# An antibody Fv against cystatin C

The target was cystatin C from Percomorphaceae.

Target sequence: RGGFQDADPNDERVKNALNFAVVQHNRASNDMYLSQVAQVVKVQTQVVSGIKYVITANMARSVCRKSEARELCEIPEHPYQCTFTVWSRPWLNQVQLLKETCPPTNNV

Starting Fv, with each chain numbered sequentially (H: heavy, L: light; target residues carry no prefix): VH: DVQLVESGGGLVQPGGSLRLSCTVSGISLRFYIDTWVRQAPGKGLEYIGYISSSGSTSYADSVKGRFTISKDTSKNTVYLQMNSLRAEDTAVYYCARTYPALPVITLWGQGTLVTVSS VL: DIQMTQSPSTLSASVGDRVTITCQSSQNSYDNYYVSWYQQKPGKAPKLLIYWESKLQSGVPSRFSGSGSGTEFTLTISSLQPDDFATYYCAGGDFNSPVTFGQGTKLEIK

The two are predicted to dock like this:
């Protein structure tokens, strides 16, 4: 794997990268409901000028609207898998979502 | 639903210590950050520090080394331990919760007053 | 560190007026830097109005709007109502950084 290494989903830097990707995912969607991580499937990292994170996660549309911030957002049973590529250069205070691959949002 | 209730405020002398508690009621799931914010009388809001769901902490420079945030998940409670208190620490102290998927503070307690005075 | 500076510190206005409160960051914002706006009435905790710079929180009247990018962010109230006299705070930060509040803008009845 051209310089990518498996990484721990519980690493704080991985959690931060995933949270950034989830915010971008929700900002970009036209869905009024918030999508959340149901399960992290795989995490890979590559050291470059900074760190690239390739995160595969099962996402699910929750019952919470984007404008409602609750601890208790139930997650429906039909997850969809996304892969996020996030590039972090912490010394520049920069983070970018380089790539997002998801199936179309489930509207049924 | 979820509520935050602060307690433990009161009058304390300079140099003293006080421990604030923030009890979370309701069912809490996964991804949150518990934050302490204070407001001196007649002044603006000042971030103090946070504790993440995994236990990582961060502090504002004004309190670093004097204040410690901890939690007891069995009691659903977050603590702010304040040591070496000064008159300028007099404020209403809020606990607050950040919803990371946004990320912004979405839930605030009603605050507890700490007065540091001789 | 990014600092947030609000202006004006105090604003006097009448019911029906259009008002704008400005918040400036000390550096250009970046993709993971998020600006929000809060309303606070005396003796009460703050209340979220706007998140993601311009998105209206549920239950907040549509006369409130937010905008901005880079270093300048604004909160606009298109037609003041009696319930809108309060203190307003902008806040900015990301998942990795402390939340930084502006110093507040007190909106008073003229």
């Amino acid at each position: 794997r051209g310089g990518f290494q498996d990484a721990d989903p519980n690493d704080e830097r991985v959690k931060n990268a995933l949270n950034f990707a989830v915010v971008q995912h929700n900002r970009a969607s036209n869905d009024m409901y918030l999508s959340q991580v149901a399960q992290v499937v795989k995490v890979q990292t590559q050291v470059v000028s900074g760190i690239k994170y390739v995160i595969t996660a099962n996402m699910a549309r929750s019952v919470c609207r984007k404008s409602e911030a609750r601890e208790l957002c139930e997650i429906p049973e039909h997850p969809y898998q996304c892969t996020f590529t996030v590039w972090s250069r912490p010394w520049l205070n920069q983070v970018q979502l380089l790539k997002e691959t998801c199936p179309p949002t489930n509207n049924v | 639903d979820v509520q935050l209730v602060e307690s433990g405020g009161g009058l304390v002398q300079p140099g003293g210590s006080l421990r604030l508690s923030c009890t979370v009621s309701g069912i809490s799931l996964r991804f949150y950050i518990d934050t302490w914010v204070r407001q001196a009388p007649g002044k603006g809001l000042e971030y103090i520090g946070y504790i993440s769901s995994s236990g990582s902490t961060s502090y504002a420079d004004s309190v670093k080394g004097r204040f410690t945030i901890s939690k007891d998940t069995s009691k659903n409670t977050v603590y702010l331990q304040m040591n070496s208190l000064r008159a300028e620490d007099t404020a209403v102290y809020y606990c607050a919760r950040t919803y990371p998927a946004l990320p912004v503070i979405t839930l605030w307690g009603q605050g507890t007053l700490v007065t540091v005075s001789s | 560190d990014i600092q947030m500076t609000q202006s004006p510190s105090t604003l006097s206005a009448s019911v029906g007026d259009r008002v704008t409160i400005t918040c400036q960051s000390s550096q250009n914002s970046y993709d993971n830097y998020y600006v929000s706006w809060y309303q606070q009435k005396p003796g009460k905790a703050p209340k979220l109005l706007i998140y993601w710079e311009s998105k209206l929180q549920s239950g907040v009247p549509s006369r409130f709007s937010g905008s901005g990018s880079g270093t300048e962010f604004t909160l606009t109230i298109s037609s003041l109502q009696p319930d809108d006299f309060a203190t307003y705070y902008c806040a900015g930060g990301d998942f990795n950084s402390p939340v930084t509040f502006g110093q507040g803008t007190k909106l008073e009845i003229k």

All structures and binding effects described here were inferred by computation, and none was measured.

## Trial 1: L:Y51→F + L:S58→Y

Framework residue L:Y51 lay against S67, while L:S58 in CDR-L2 only grazed S67 and E68. With both edits, predicted affinity stayed about where it was, and the starting design remained the parent sequence. L:F51 still rested on S67, and L:Y58 formed a backbone-to-backbone hydrogen bond with it. The ring at L:51 apparently served without its hydroxyl.

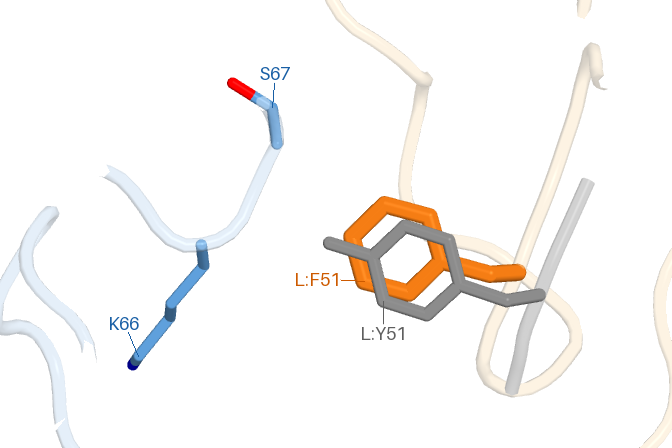
L:Y51→F beside K66 and S67, with the old side chain in gray, the new one in orange and target residues in blue. Each close-up shows one of several predicted models, with close polar atoms joined by dashes; the discussion ignores those that don't recur across predictions.

## Trial 2: H:A101→L + L:Q57→L

H:A101 in CDR-H3 touched L34, and L:Q57 in CDR-L2 lay against S67, hydrogen-bonding to its backbone. Versus the parent sequence, this variant was predicted to be the stronger binder, and both edits were carried forward. H:L101 reached Q36 as well as L34, and the H:P100 backbone gained a hydrogen bond to N19. L:L57 merely brushed S67 and A69. Fuller nonpolar packing at H:101 was a plausible cause, although neither edit was tested alone.

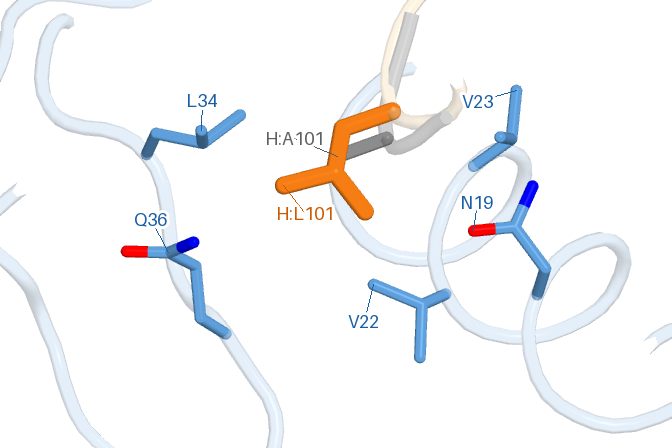
H:A101→L among N19, V22, V23, L34 and Q36.

## Trial 3: L:Y51→D

In the new parent sequence, L:Y51 packed against K66 and S67 and hydrogen-bonded to the S67 backbone. Aspartate lowered predicted affinity sharply and was discarded. No reliable pose emerged. Since phenylalanine had been tolerated, the likely problem was replacing a broad ring with a short, charged group that is costly to bury, even near a lysine.

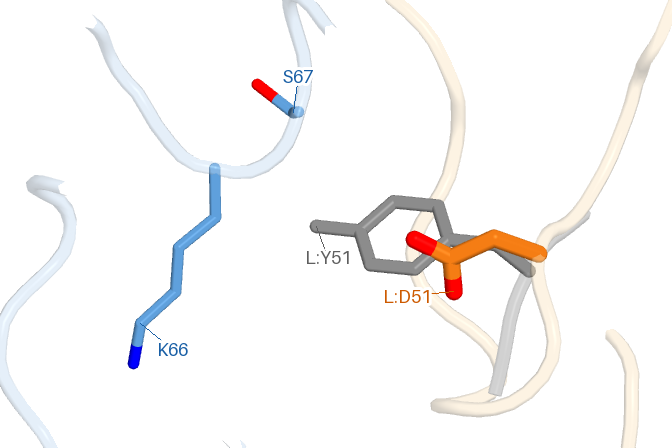
L:Y51→D near K66 and S67, with the variant laid onto the earlier design's pose.

## Trial 4: L:D94→T + L:F95→V

In CDR-L3, L:D94 skimmed N93, and L:F95 rested on the helix residues N16 and N19. The resulting binder was modelled as about as tight as the parent sequence, which was retained. L:T94 had no lasting target contact, and the H:P100 bond to N19 disappeared. L:V95 settled against N19, F20 and V23, suggesting that a smaller hydrophobic group could also find useful packing on this helix.

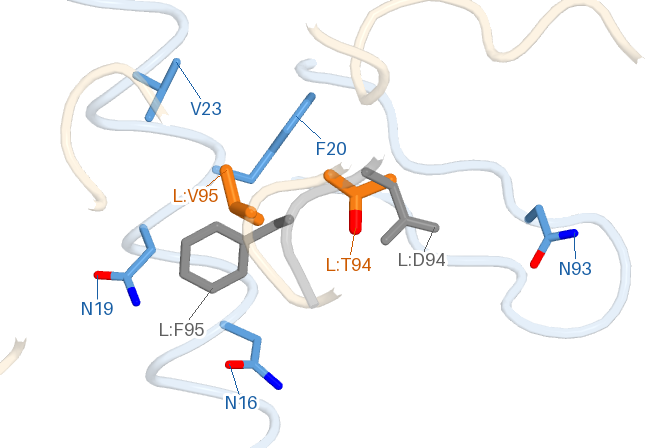
L:F95→V and L:D94→T with N16, N19, F20, V23 and N93.

## Trial 5: H:S28→I + L:Y51→L

H:S28 in CDR-H1 hydrogen-bonded to E71, and L:Y51 held K66 and S67. The prediction for this pair was that binding went down, so it was dropped. H:I28 made no consistent contact, and L:L51 hardly reached K66. Hydrogen bonds from H:Y99 to the R70 backbone and from L:S58 to the S67 backbone also vanished. Despite new packing elsewhere, the hold on this stretch seemed to loosen, through either edit or both.

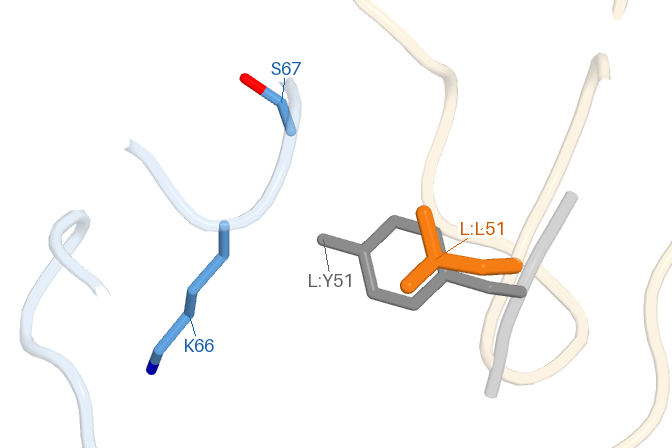
L:Y51→L beside K66 and S67.

## Trial 6: L:W52→E

L:W52 in CDR-L2 lay across N26, R27 and K66. With glutamate there, predicted affinity fell steeply, and the parent sequence was kept. The complex could not be modelled with confidence. An acid might seem suited to arginine and lysine, but it probably could not replace the broad indole surface, which can pack along their aliphatic stems.

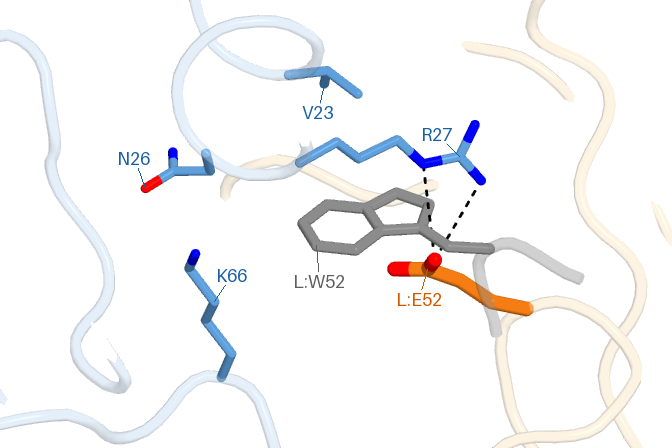
L:W52→E with V23, N26, R27 and K66.

## Trial 7: H:T98→I

H:T98 in CDR-H3 had no persistent contact with the target. Versus the parent sequence, the isoleucine variant was predicted to bind more strongly and took its place. H:I98 did not engage the target either. Farther away, L:D94 and L:N96 gained hydrogen bonds to N93, and L:F95 traded N19 for V95, which L:N32 released. Isoleucine may have helped seat CDR-H3 within the Fv, but the contacts did not establish a cause.

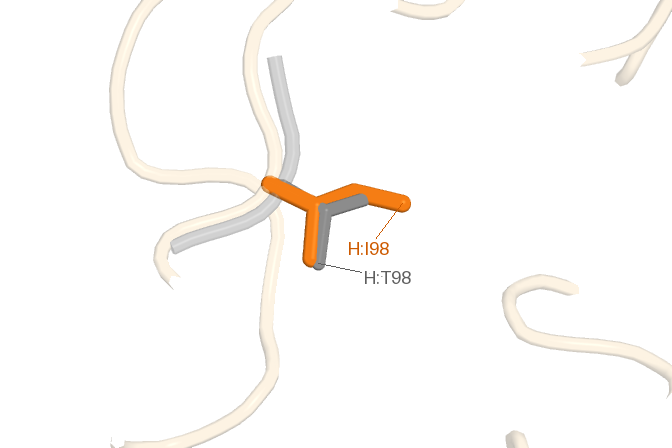
H:T98→I, with no target residue close enough to be drawn.

## Trial 8: H:S52→Q + L:W52→Y

H:S52 in CDR-H2 hydrogen-bonded to E12, while L:W52 covered N26, R27 and K66. Together the edits cut predicted affinity severely, and neither was kept. H:Q52 only grazed E12 and N16, L:Y52 retained just R27, and L:S58 lost a hydrogen bond to the S67 backbone. Tyrosine seemed too small to span the tryptophan's site, though the lost E12 bond could also have mattered.

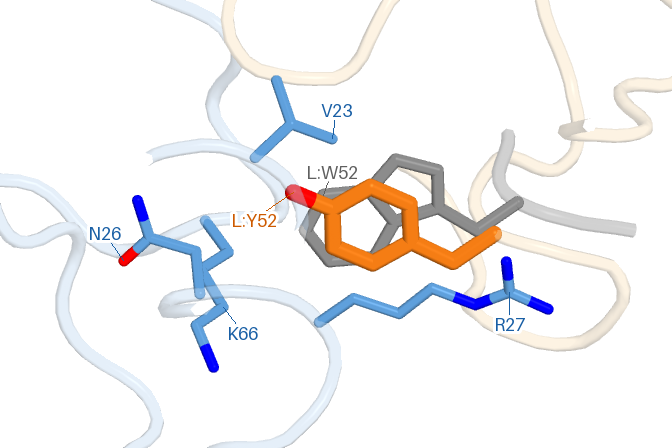
L:W52→Y with V23, N26, R27 and K66.

## Trial 9: H:S54→G + H:L101→Y

H:S54 in CDR-H2 also hydrogen-bonded to E12, and H:L101 packed against L34 and Q36. This variant was computed to bind about as tightly as the parent sequence and did not replace it. H:G54 let go of E12, whereas H:Y101 kept the leucine's partners and added a hydrogen bond to Q36. The site evidently had room for a ring, although a gain there could have masked a loss at E12.

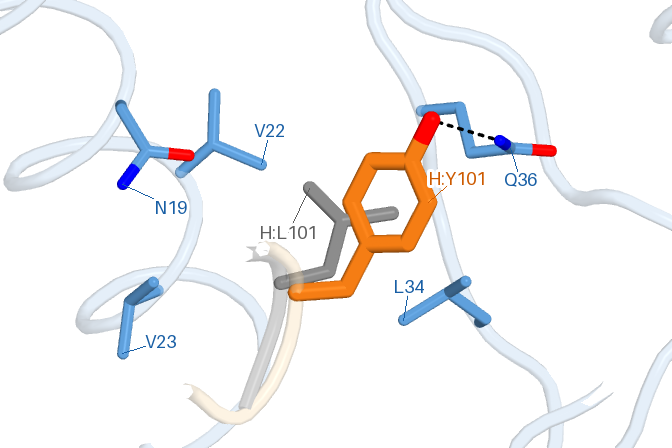
H:L101→Y among N19, V22, V23, L34 and Q36.

## Trial 10: H:L101→G + L:F95→H

H:L101 sat on L34 and Q36, and L:F95 on N16 and V95. The computed verdict was that binding went far down, leaving the parent sequence in place. H:G101 scarcely touched V23, N26 and L34, and H:Y99 lost its A69 packing and its bond to the R70 backbone. L:H95 hydrogen-bonded to N16 and N19 and packed against them and F20. These polar bonds apparently could not offset the loss of hydrophobic bulk, though the edits' shares were unresolved.

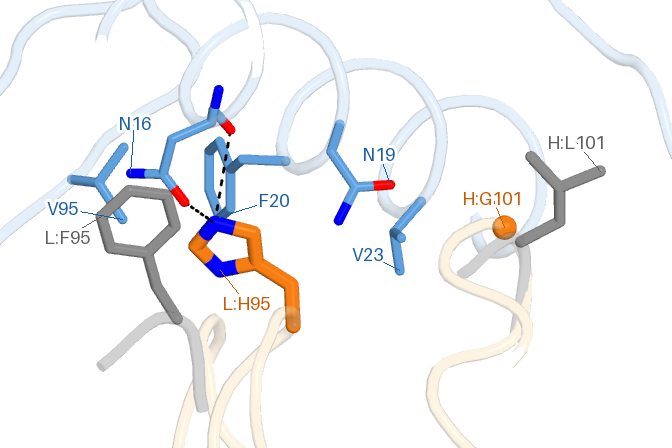
L:F95→H and H:L101→G with N16, N19, F20, V23 and V95, the old binder laid onto the new pose.

## Trial 11: H:P103→D + L:L57→H

H:P103 in CDR-H3 rested on V23, and L:L57 lightly touched S67 and A69. With these edits, predicted affinity dropped greatly, and both were set aside. No dependable pose was found. A short carboxylate would be a poor neighbor for nonpolar V23, which made aspartate a reasonable suspect, but the histidine could not be excluded.

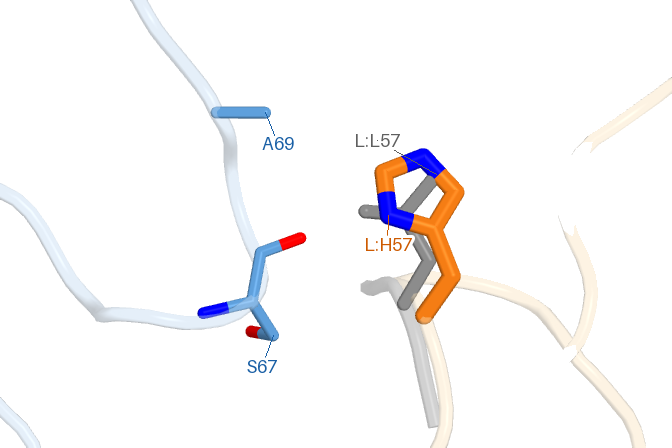
L:L57→H near S67 and A69.

## Trial 12: H:S52→T + H:L101→I

H:S52 donated a hydrogen bond to E12, and H:L101 contacted L34 and Q36. Versus the parent sequence, the variant was predicted to be the weaker binder and was not adopted. H:T52 barely reached E12, while H:I101 kept both partners. In CDR-H1, H:L29 lost its packing on L72 and H:Y32 on E71, but the same losses had been tolerated in trial 9. The missing serine bond, or an awkward fit of the β-branched side chains, may have been responsible.

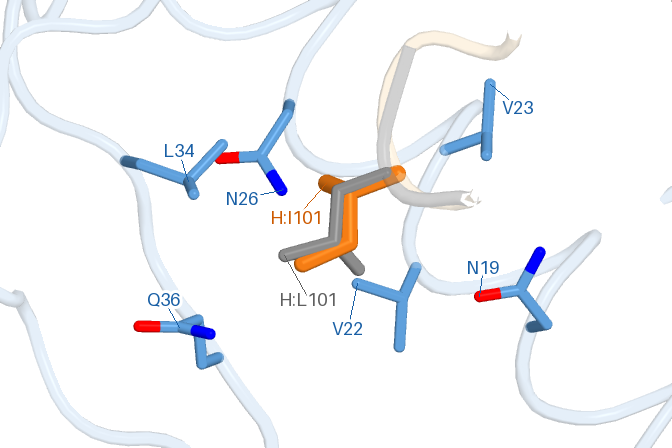
H:L101→I among N19, V22, V23, N26, L34 and Q36.

## Trial 13: H:Y99→F + H:P103→R

H:Y99 in CDR-H3 packed against L34, A69 and R70 and hydrogen-bonded to the R70 backbone, while H:P103 touched V23. The pair raised predicted affinity, and the variant became the parent sequence. H:F99 gave up the hydrogen bond but extended its packing to E71. H:R103 kept V23 and added a hydrogen bond to N19. Unlike aspartate, arginine offered an aliphatic stem for the valine and a polar tip that reached farther. That could explain the gain, but neither edit was isolated.

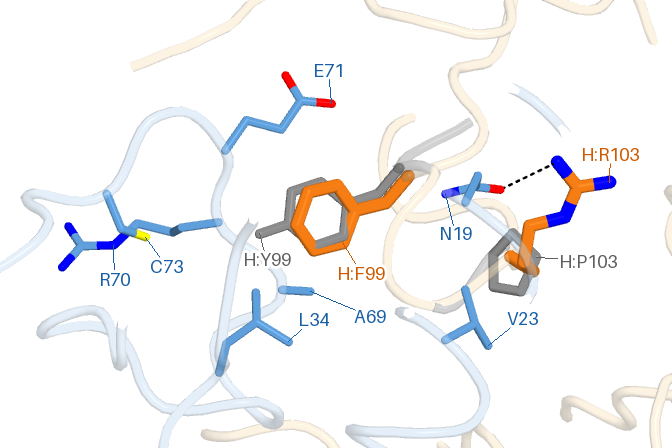
H:Y99→F and H:P103→R with N19, V23, L34, A69, R70, E71 and C73.

## Trial 14: L:D31→E + L:S58→G

L:D31 in CDR-L1 bonded to Q24 through its backbone, and L:S58 packed against and hydrogen-bonded to S67. The resulting binder was expected to be roughly as tight as the parent sequence, which stayed unchanged. L:E31 kept the Q24 bond, touched F20 and hydrogen-bonded to the backbone of the target's L97. L:G58 retained only the backbone-to-backbone bond with S67. Tyrosine had made that bond too, suggesting that the main chain mattered most at L:58.

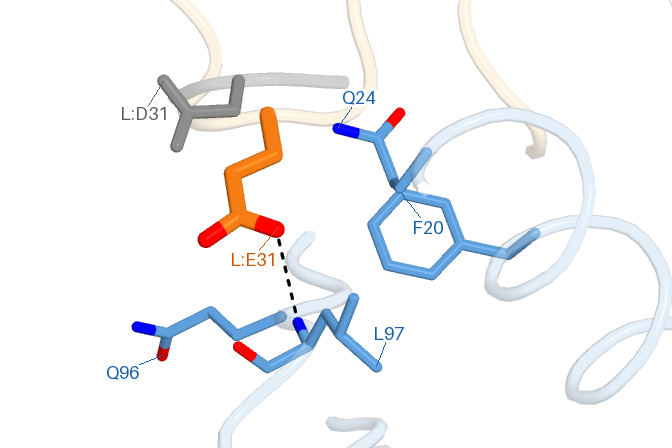
L:D31→E with the target's F20, Q24, Q96 and L97.

## Trial 15: L:W52→Q

L:W52 now lay over V23, N26 and R27. For glutamine, the prediction was that binding went steeply down, and the edit was discarded. The model gave no trustworthy pose. Because a neutral amide fared like glutamate, the common problem was probably the missing indole more than the charge.

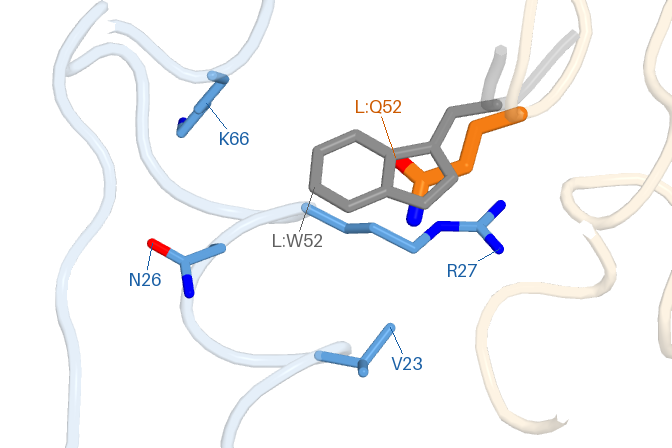
L:W52→Q with V23, N26, R27 and K66, the variant laid onto the earlier design's pose.

## Trial 16: L:N96→F

L:N96 in CDR-L3 touched and hydrogen-bonded to N93. With phenylalanine, predicted affinity remained essentially level, and the parent sequence was retained. L:F96 spread across P90, N93, Q94 and V95, while H:I27 lost contact with E71. The wider packing may only have repaid the lost hydrogen bond.

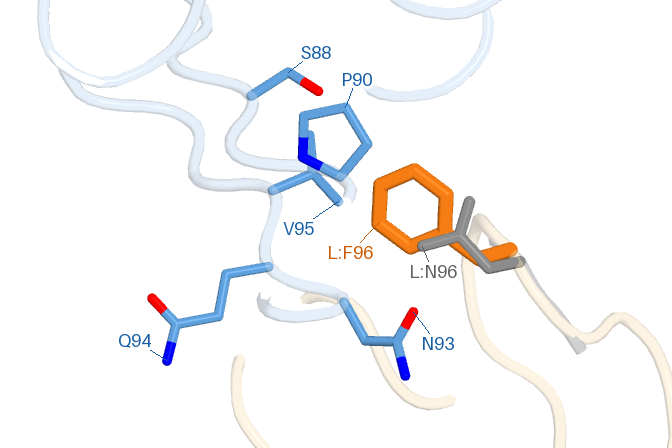
L:N96→F with S88, P90, N93, Q94 and V95.

## Trial 17: H:F99→N + L:E53→Y

H:F99 lay against L34, A69, R70 and E71, and L:E53 in CDR-L2 formed a salt bridge with R27. Versus the parent sequence, this variant was predicted to be a far weaker binder and was not kept. No convincing pose was obtained. Losing either the aromatic packing or the charge pair could have accounted for this.

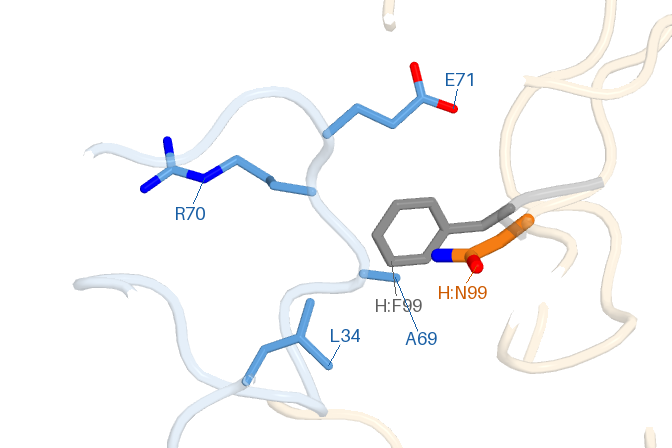
H:F99→N with L34, A69, R70 and E71, the variant laid onto the earlier design's pose.

## The resulting design

The best design came from trial 13 and carried H:T98→I + H:Y99→F + H:A101→L + H:P103→R + L:Q57→L. It was predicted to bind far better than the starting Fv, and its interface was modelled with confidence.

Final sequence: VH: DVQLVESGGGLVQPGGSLRLSCTVSGISLRFYIDTWVRQAPGKGLEYIGYISSSGSTSYADSVKGRFTISKDTSKNTVYLQMNSLRAEDTAVYYCARIFPLLRVITLWGQGTLVTVSS VL: DIQMTQSPSTLSASVGDRVTITCQSSQNSYDNYYVSWYQQKPGKAPKLLIYWESKLLSGVPSRFSGSGSGTEFTLTISSLQPDDFATYYCAGGDFNSPVTFGQGTKLEIK

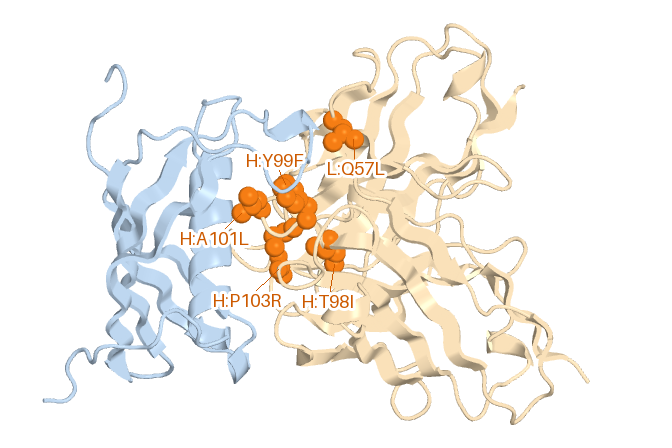
The whole final complex, with the target in pale blue, the binder in pale orange and side chains that differ from the start as orange spheres.

## What the predictions favored

The predictions favored large aromatic groups against the target's N19–R27 helix and K66–E71 stretch. The clearest cases were tryptophan at L:52, over V23, N26 and R27, and tyrosine or phenylalanine at L:51, beside K66 and S67. In CDR-H3, they favored a ring at H:99, leucine or tyrosine at H:101 against L34, and arginine at H:103 between V23 and N19, although this evidence came from paired edits. Isoleucine at H:98 helped without touching the target.

Around this core, the favored designs kept a hydrophobic residue at L:95, the small H:S52 bonded to E12, and salt bridges from L:E53 to R27 and from H:R97 to E71. None of these was tested alone. Positions L:31, L:58, L:94, L:96 and H:54 appeared more permissive.

The predictions argued most directly against replacing the ring at L:51 with an acid, or that at L:52 with an acid or amide, despite the basic residues nearby. Glycine at H:101, aspartate at H:103 and asparagine at H:99 each belonged to a pair with a large predicted loss. Extra hydrogen bonds did not appear to make up for lost hydrophobic packing.